The target is a primosomal protein from Actinomycetota, or possibly one domain of it: MAQDPRNALSQLMAALERHLEAVSSKRNDDDATVEQAYYQLEDAFLNYEEALGEKYGEYLPIALAEDEE

The starting binder is an antibody Fv: VH: QVQLPESGPRLVKPSETLSLTCSVSGESVSVIGVYWTWIRQHPGKGLEWIGNILNGGLKSYSPSLKTRLTISIDTSKNQFYLRLNSATAADTAVYYCARSAYIRDSSGKLQRVMSVWGQGTTVTVSS VL: DIVMTQSPLSLPVTPGEPASISCRSSQSLQNQFGKNYLDWYLQKPGQSPQLLIYLASKRFSGVPDRFSGSGSGTYFTLKISRVEAEDVGVYYCMQTLEFPRTFGQGTKVEIK

Predicted complex (target, then binder):
Amino acid sequence: MAQDPRNALSQLMAALERHLEAVSSKRNDDDATVEQAYYQLEDAFLNYEEALGEKYGEYLPIALAEDEE
Amino acid sequence: QVQLPESGPRLVKPSETLSLTCSVSGESVSVIGVYWTWIRQHPGKGLEWIGNILNGGLKSYSPSLKTRLTISIDTSKNQFYLRLNSATAADTAVYYCARSAYIRDSSGKLQRVMSVWGQGTTVTVSS
Amino acid sequence: DIVMTQSPLSLPVTPGEPASISCRSSQSLQNQFGKNYLDWYLQKPGQSPQLLIYLASKRFSGVPDRFSGSGSGTYFTLKISRVEAEDVGVYYCMQTLEFPRTFGQGTKVEIK
Repeated sequence: MAQDPRNALSQLMAALERHLEAVSSKRNDDDATVEQAYYQLEDAFLNYEEALGEKYGEYLPIALAEDEE
Repeated sequence: QVQLPESGPRLVKPSETLSLTCSVSGESVSVIGVYWTWIRQHPGKGLEWIGNILNGGLKSYSPSLKTRLTISIDTSKNQFYLRLNSATAADTAVYYCARSAYIRDSSGKLQRVMSVWGQGTTVTVSS
Repeated sequence: DIVMTQSPLSLPVTPGEPASISCRSSQSLQNQFGKNYLDWYLQKPGQSPQLLIYLASKRFSGVPDRFSGSGSGTYFTLKISRVEAEDVGVYYCMQTLEFPRTFGQGTKVEIK
């Protein structure tokens, strides 16, 4: 059951904001905050594409590494 | 087809640095969105995730190893590396490199899987 | 760290019979969007681990349909509807919800 795309978009936007904050506030050897923000952004991004695809049949223009099986 | 042969010394003395190489073939180590991963397996025991690195340098390390551990990429050689300082007998294991990347599932959705593994290389730490 | 506990640790089986392996996590593996971040691997004797199931229930490409995964939250099950001789080896669950990634102890499946 895919989330409503509007809600998924809002969550992605919040994750983008948190990631930018983490990156812009990063101290030299503190990768942990950026790491967490990055992986949370990944989750939100995938959720938005799934919601968009489920409701509207539309996908984002992304070239990602894929395992061709 | 992506292949991930591991290489490095089979025998490491206690207190020395354990250093391993994963040579990536069939794709660039610079591909965005791939976690280049190290896993180990102690004799007669299960699997232990050690850490991974994304292209661009973002790293995640096992907390139990973090103070001794470095994972790095060399794009010119298309390789990524494991460096574990101050080796002890507890580091004796088979070491695997692995590739965590996206696939499209049967519904067309992107999903992350860790489906490509090296053959493994045995490292013994003993005096 | 999320602790993963497998049961049983040893599973002798008769070919043609069903088999079931469970995996319990010390905290929910469900992310904020309802996905269960649990993968299953098989390590056949002398081989590297191979992916069977991802996201608790999705079969990886090329995995026979006698393998199925189910569960959510903190309890997950891998089932083999009819065990074949080629299915022997050690089965591992692994959580991918957070870092560090953690594995169960393994379940050794062997023909009795």

The site is strongly acidic. A helical stretch presents E35, E42, D43, E49, E50 and E54 around the more hydrophobic Y38, Y39 and L46, and a C-terminal loop adds L64, A65, E66, D67 and E69. Target residues carry no prefix, while H: and L: mark the binder's heavy and light chains, each numbered sequentially. All structures and binding outcomes here come from computational prediction, and none is measured experimentally.

## Candidate 1

H:L58→I, in CDR-H2, is predicted to be tolerated without benefit, so the starting design remains the current lead. Leucine rests against V34, E35 and Y38, whereas isoleucine keeps V34 and E35 but leaves Y38. The position appears to accept either branching pattern.

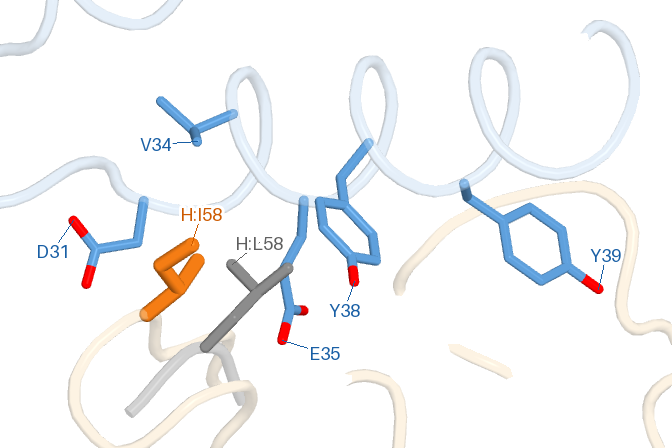
H:L58→I near V34, E35 and Y38, with the old side chain in gray, the new one in orange and target residues in blue. Each close-up shows one of several predicted models, with close polar atoms joined by dashes; a bond that most other predictions lack is treated as absent in the text.

## Candidate 2

With H:K109→R in CDR-H3, predicted affinity rises, and this design becomes the current lead. Arginine preserves lysine's salt bridges to E50 and E54 and also lies against E54. Since the charge is unchanged, the gain probably comes from the longer side chain and its broad guanidinium group fitting these glutamates more closely.

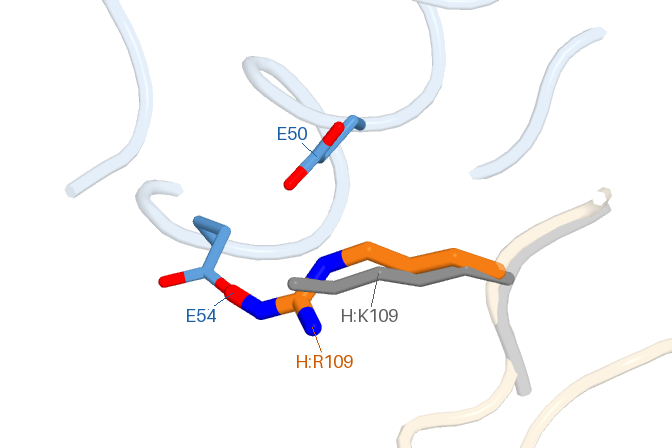
H:K109→R beside E50 and E54.

## Candidate 3

The design carrying H:S60→R and L:Y37→N is predicted to bind more weakly and is set aside. In CDR-H2, arginine still meets E35 and Y39 but lacks serine's hydrogen bonds to them. In CDR-L1, the shorter asparagine loses tyrosine's hydrogen bond to D43. Either loss of polar pairing could be responsible.

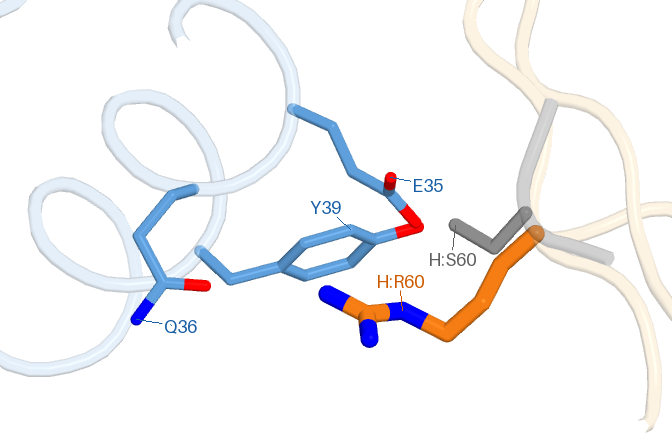
H:S60→R with E35, Q36 and Y39.

## Candidate 4

When H:L58→K accompanies H:R104→A, the modelled interface deteriorates sharply, and neither is kept. The changes replace the leucine against E35 and Y38 and remove the CDR-H3 arginine that pairs with E49 and E66. The resulting complex is too uncertain for its contacts to be read, so the cause remains open.

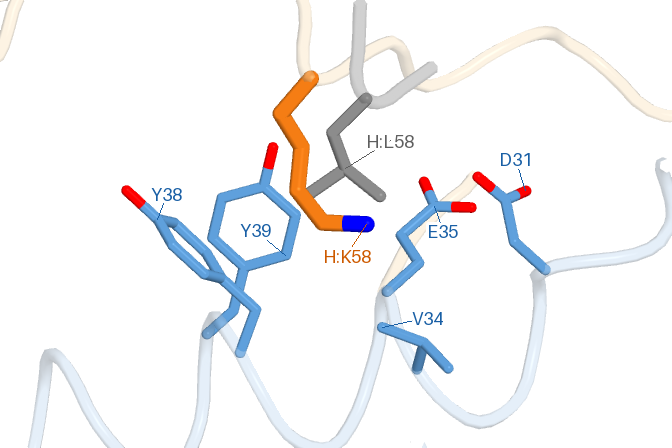
H:L58→K near E35, Y38 and Y39.

## Candidate 5

H:R112→Y, in CDR-H3, is predicted to be damaging and is dropped. The arginine forms a salt bridge with E42 that a neutral tyrosine cannot reproduce. Lost charge pairing is a plausible explanation, although the altered binder cannot be placed reliably on the target.

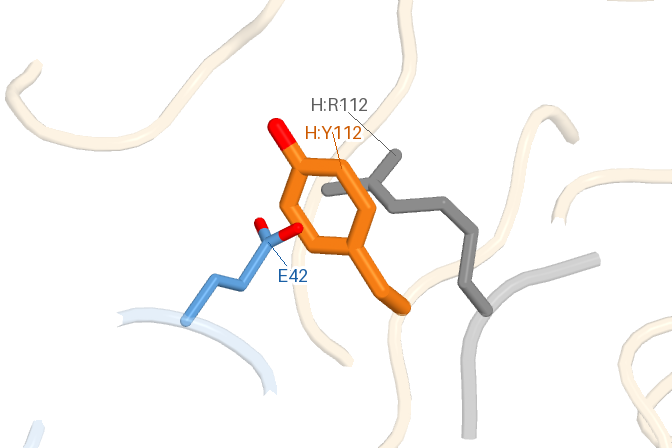
H:R112→Y shown with E42.

## Candidate 6

With H:A101→D and L:Y37→R, the modelled interface improves, and both pass into the current lead. L:R37 turns a hydrogen bond with D43 into a salt bridge. In CDR-H3, H:A101 only grazes D67, and the aspartate has no stable partner. The new ion pair is the likelier contributor, but it is not tested alone, and CDR-H3 also adjusts, with H:R104 reaching the I62 backbone and H:L110 engaging E49.

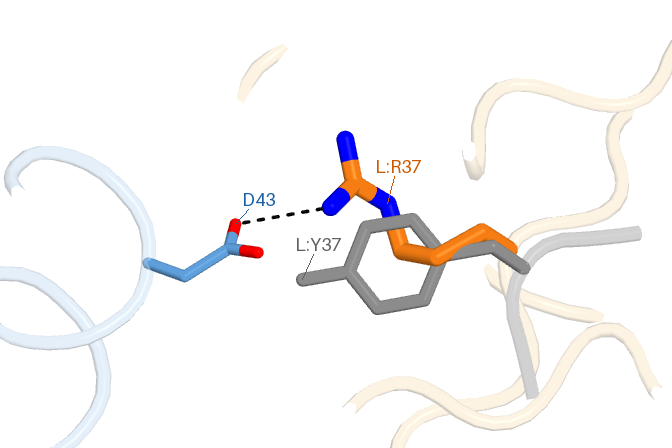
L:Y37→R beside D43.

## Candidate 7

Together, H:L54→I and H:L58→I leave predicted affinity about the same, and the current lead stands. Both CDR-H2 isoleucines retain the leucines' contacts, at Y38 for H:I54 and at E35 and Y38 for H:I58, and both add Y39. Extra contact alone evidently need not improve a prediction.

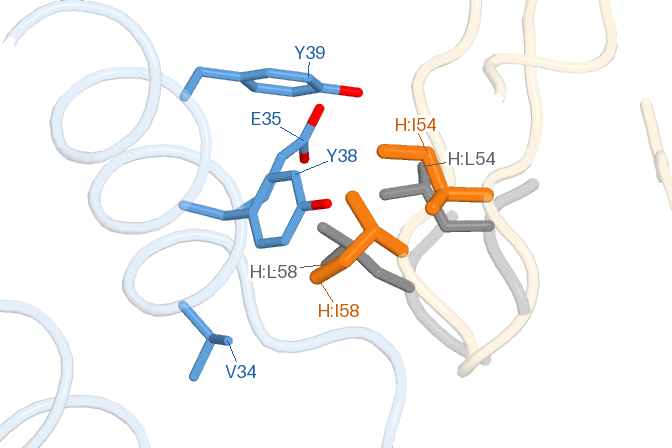
H:L54→I and H:L58→I near E35, Y38 and Y39.

## Candidate 8

A design combining H:D101→A, H:L110→R and H:Q111→R, all in CDR-H3, is predicted to bind more tightly and becomes the current lead. H:L110 lies against E49, I62 and L64. Its replacement makes nonpolar contact with L46 and L64, forms salt bridges with E49 and E66, and hydrogen-bonds to the I62 backbone. Arginine, with an aliphatic stem and a charged tip, seems well matched to this mixed surface.

H:R111 pairs with E50, where glutamine had no lasting contact, while the restored H:A101 stays unengaged. Elsewhere, H:R104 gives up E49 and I62, and H:I32 in CDR-H1 gains L64 and A65. This comparison cannot divide the benefit among the changes.

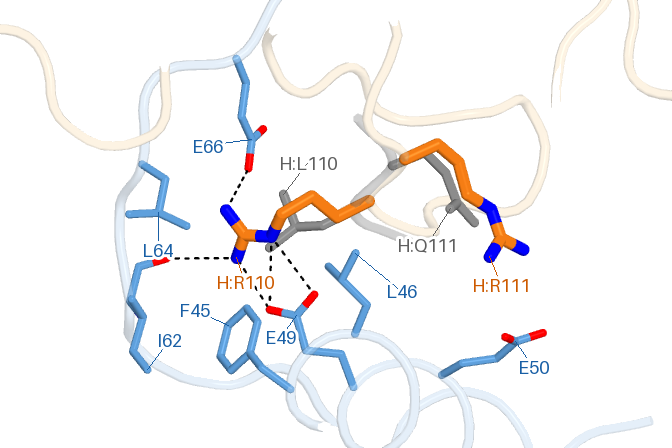
H:L110→R and H:Q111→R among L46, E49, E50, I62, L64 and E66.

## Candidate 9

After H:L54→P, H:R104→K and L:F60→V, predicted affinity falls, and the set is discarded. Proline nearly loses leucine's contact with Y38. Lysine remains against E66 but lacks arginine's salt bridge there, its Y59 contact and its backbone hydrogen bond with D67, suggesting that charge alone may not suffice. The CDR-L2 valine forfeits only a faint contact with E69.

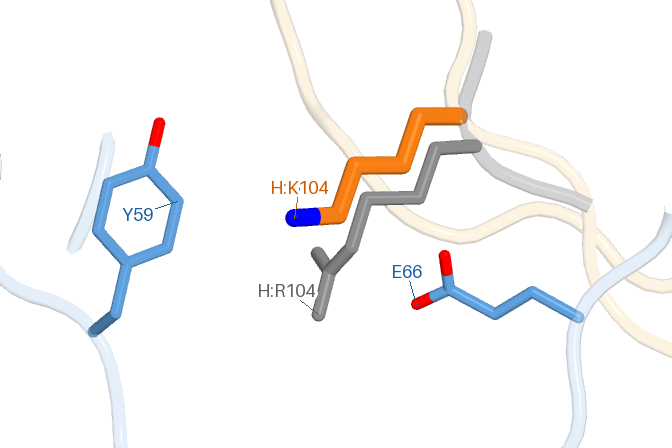
H:R104→K with Y59 and E66.

## Candidate 10

The pair H:L58→A and H:R109→G is predicted to be severely damaging and is not retained. Alanine no longer reaches E35 or Y38. Glycine loses the E54 salt bridge and the G53 contact, and scarcely meets E50. Trimming side chains at both ends of the helical stretch plausibly explains the large effect, and glycine may also loosen CDR-H3.

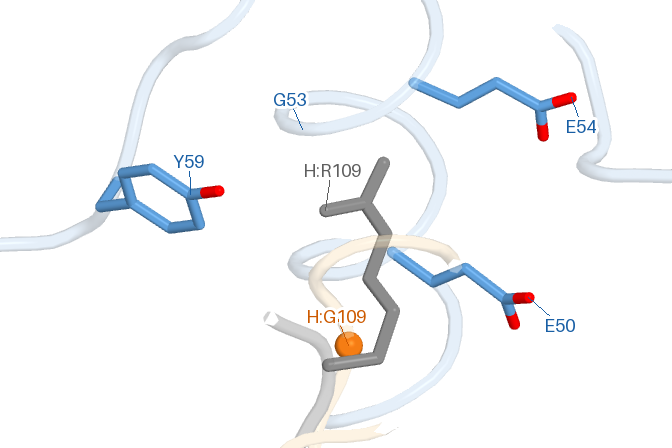
H:R109→G near E50, G53 and E54.

## Candidate 11

With H:R104→N, H:R110→K and H:R112→Y, predicted affinity falls steeply, leaving the current lead in place. Asparagine loses E66. Lysine keeps L46, L64 and the E49 salt bridge but misses E66 and the I62 backbone, and tyrosine settles against Y39 instead of pairing with E42. The binder also shifts on the target, consistent with these arginines jointly holding its orientation.

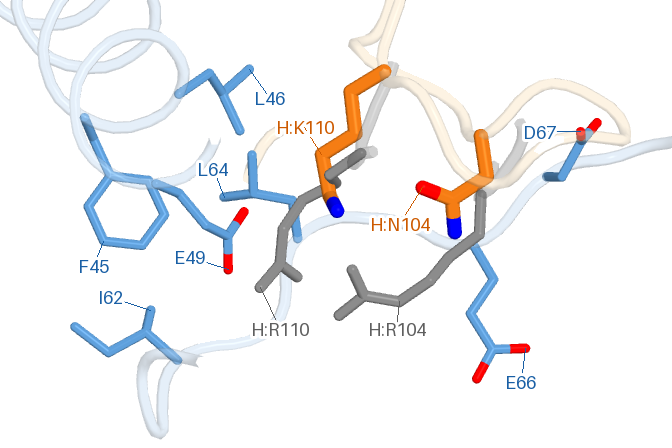
H:R110→K and H:R104→N with L46, E49, L64, E66 and D67.

## Candidate 12

Under H:I103→D and H:R109→P, both in CDR-H3, the modelled interface deteriorates, so neither is carried forward. Isoleucine lies along D67 and E69, whereas aspartate only brushes E66 and may be repelled by the acidic loop. Proline removes the E54 salt bridge and leaves just a marginal contact with E50. Both changes make the binder less complementary in charge.

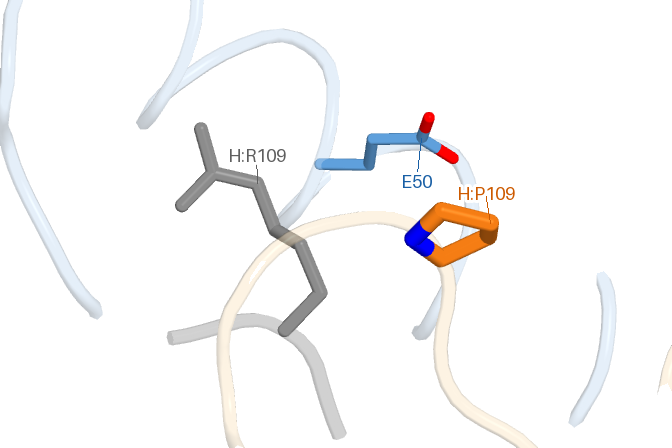
H:R109→P near E50, with the previous binder superimposed on the new pose.

## Candidate 13

The CDR-L1 changes L:F33→L and L:K35→R give a design predicted to bind far more weakly, and it is rejected. Phenylalanine spans Q11, D43, A44 and N47, while leucine reaches only D43 and N47. Arginine preserves lysine's salt bridge with E50. Loss of the broad aromatic ring is therefore the more evident explanation, although the changes are not separated.

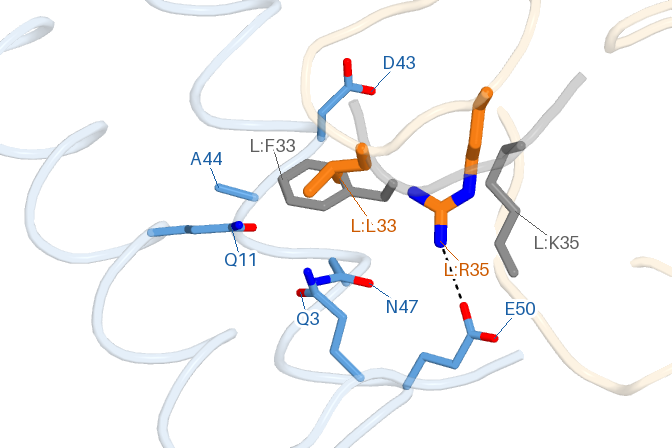
L:F33→L and L:K35→R with Q11, D43, A44, N47 and E50.

## Candidate 14

H:G57→I, in CDR-H2, is predicted to be highly damaging and is discarded. Glycine has no persistent target contact and isoleucine merely skims D31, so local contacts do not explain the result. Farther away, H:I32 loses L64 and A65, and H:Y35 loses its hydrogen bond to E42. Glycine may permit a loop conformation that a β-branched residue disfavors.

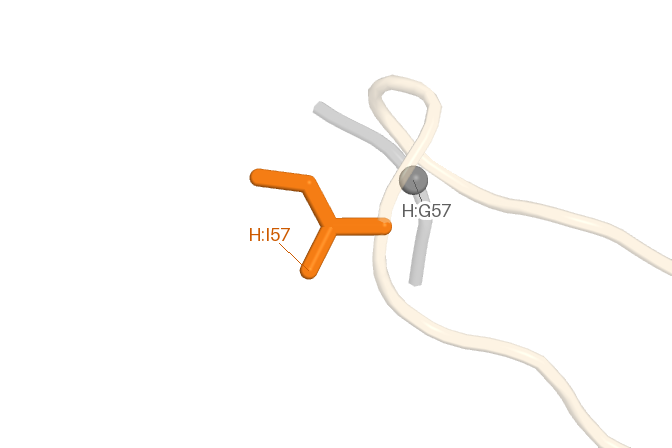
H:G57→I, with no target residue near enough to be drawn.

## Candidate 15

Combining H:L58→Y with H:R110→A lowers predicted affinity, and the current lead is unchanged. Tyrosine keeps Y38 and exchanges E35 for V34. Alanine offers only a backbone hydrogen bond to E49 in place of arginine's network across helix and loop. The binder shifts and CDR-H1 loses L64 and A65, possibly because that network helps position the target's loop.

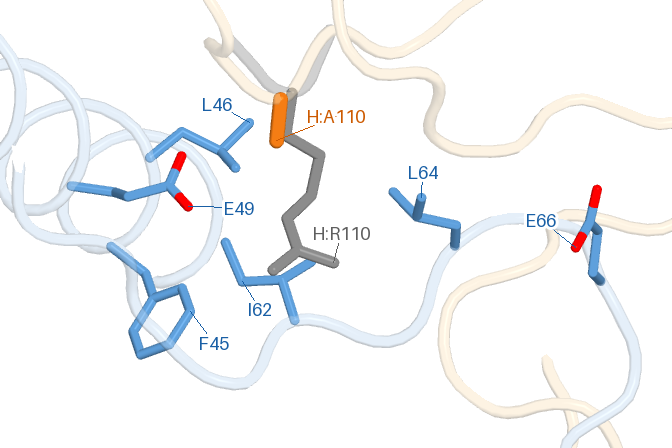
H:R110→A among L46, E49, I62, L64 and E66.

## Candidate 16

With H:R104→Y and L:F60→V, the binder is predicted to bind more weakly, and both are dropped. Tyrosine touches E66 without a salt bridge, and the backbone bond to D67 disappears. H:R110 also loses its pairing with E66. Since valine again removes only a slight E69 contact, the reduced hold on E66 seems the likelier cause.

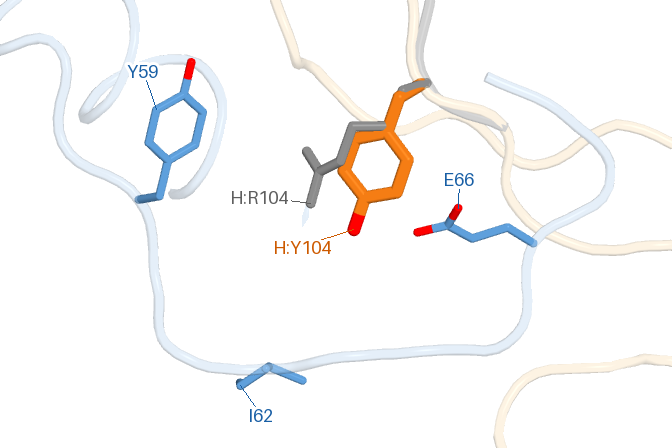
H:R104→Y with Y59, I62 and E66.

## Candidate 17

H:E27→L together with H:L54→I is predicted to be advantageous, and both join the current lead. Isoleucine extends from Y38 to Y39, while H:L58 gains Y39 and H:Y35 settles against E42. In CDR-H1, the glutamate hardly meets A65 and the leucine has no regular partner, but removing a negative charge may ease repulsion from the target. H:L54→I brings no gain as part of candidate 7, so it cannot simply be credited here.

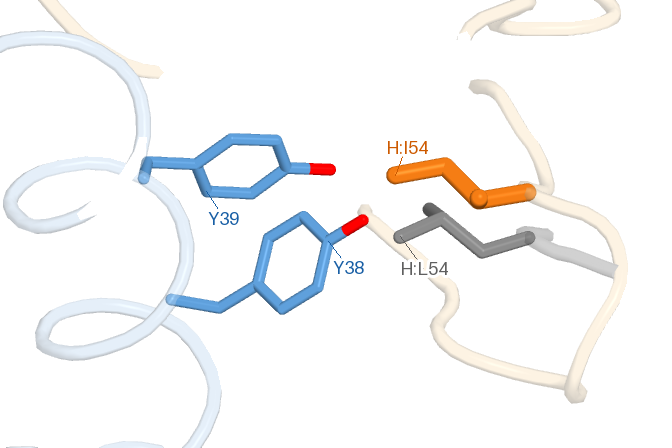
H:L54→I beside Y38 and Y39.

## Candidate 18

On the reversion H:R110→L, the modelled interface deteriorates, so arginine stays. Leucine touches L46, E49 and E66 but cannot form the salt bridges or the side-chain hydrogen bond to the I62 backbone. H:R104 regains E49 without making up the loss. This isolated change supports a contribution from arginine's polar tip beyond simply filling space.

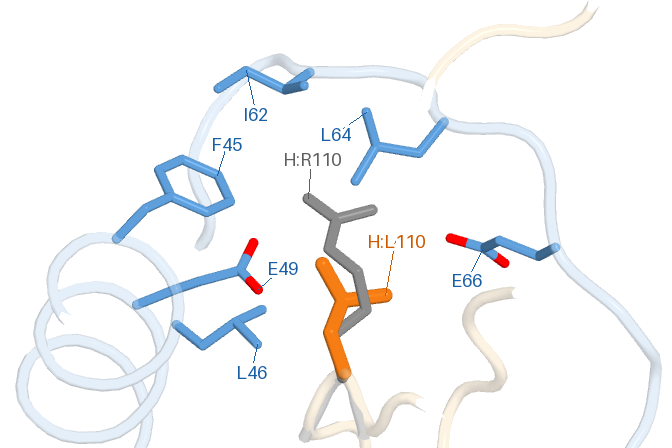
H:R110→L among L46, E49, I62, L64 and E66.

## The resulting design and the target's preferences

The best design overall is candidate 17: VH: QVQLPESGPRLVKPSETLSLTCSVSGLSVSVIGVYWTWIRQHPGKGLEWIGNIINGGLKSYSPSLKTRLTISIDTSKNQFYLRLNSATAADTAVYYCARSAYIRDSSGRRRRVMSVWGQGTTVTVSS VL: DIVMTQSPLSLPVTPGEPASISCRSSQSLQNQFGKNRLDWYLQKPGQSPQLLIYLASKRFSGVPDRFSGSGSGTYFTLKISRVEAEDVGVYYCMQTLEFPRTFGQGTKVEIK

It carries H:E27→L, H:L54→I, H:K109→R, H:L110→R, H:Q111→R and L:Y37→R. Its interface is modelled with confidence, and it is predicted to bind much more tightly than the starting Fv.

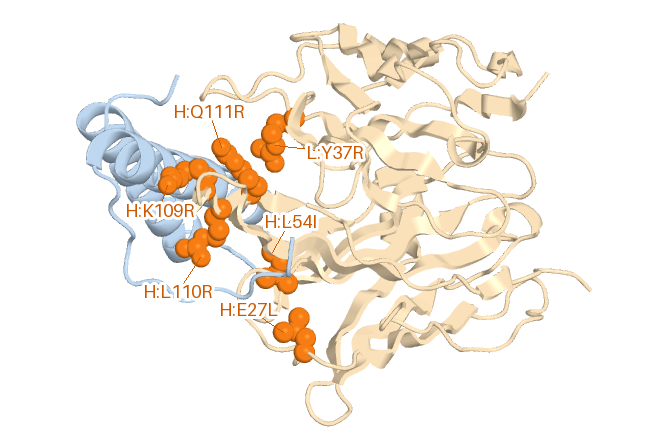
The whole final complex, with the target in pale blue, the binder in pale orange and side chains that differ from the start as orange spheres.

The predictions favor an arginine-rich CDR-H3 matched to the target's carboxylates. Single changes support H:R109 at E50 and E54, H:R110 between E49 and E66, and H:R112 at E42. Evidence for H:R104 at E66, H:R111 at E50 and L:R37 at D43 comes only from combined changes.

Around these charges, the favored designs keep an aromatic L:F33 against Q11, D43, A44 and N47, leucine or isoleucine at H:54 and H:58 by Y38 and Y39, and a small hydrogen-bonding H:S60. H:I103 lines the target's loop, while H:Y35 and H:Y102, never varied, hydrogen-bond to E42.

The predictions disfavor replacing the CDR-H3 arginines or putting a bulky residue such as isoleucine at H:G57. Combinations that shrink the hydrophobic contacts or introduce proline also fare poorly, as do those placing basic residues at H:58 or H:60. Positive charge appears most useful where it can pair with a carboxylate while the neighboring nonpolar contacts and hydrogen bonds stay intact.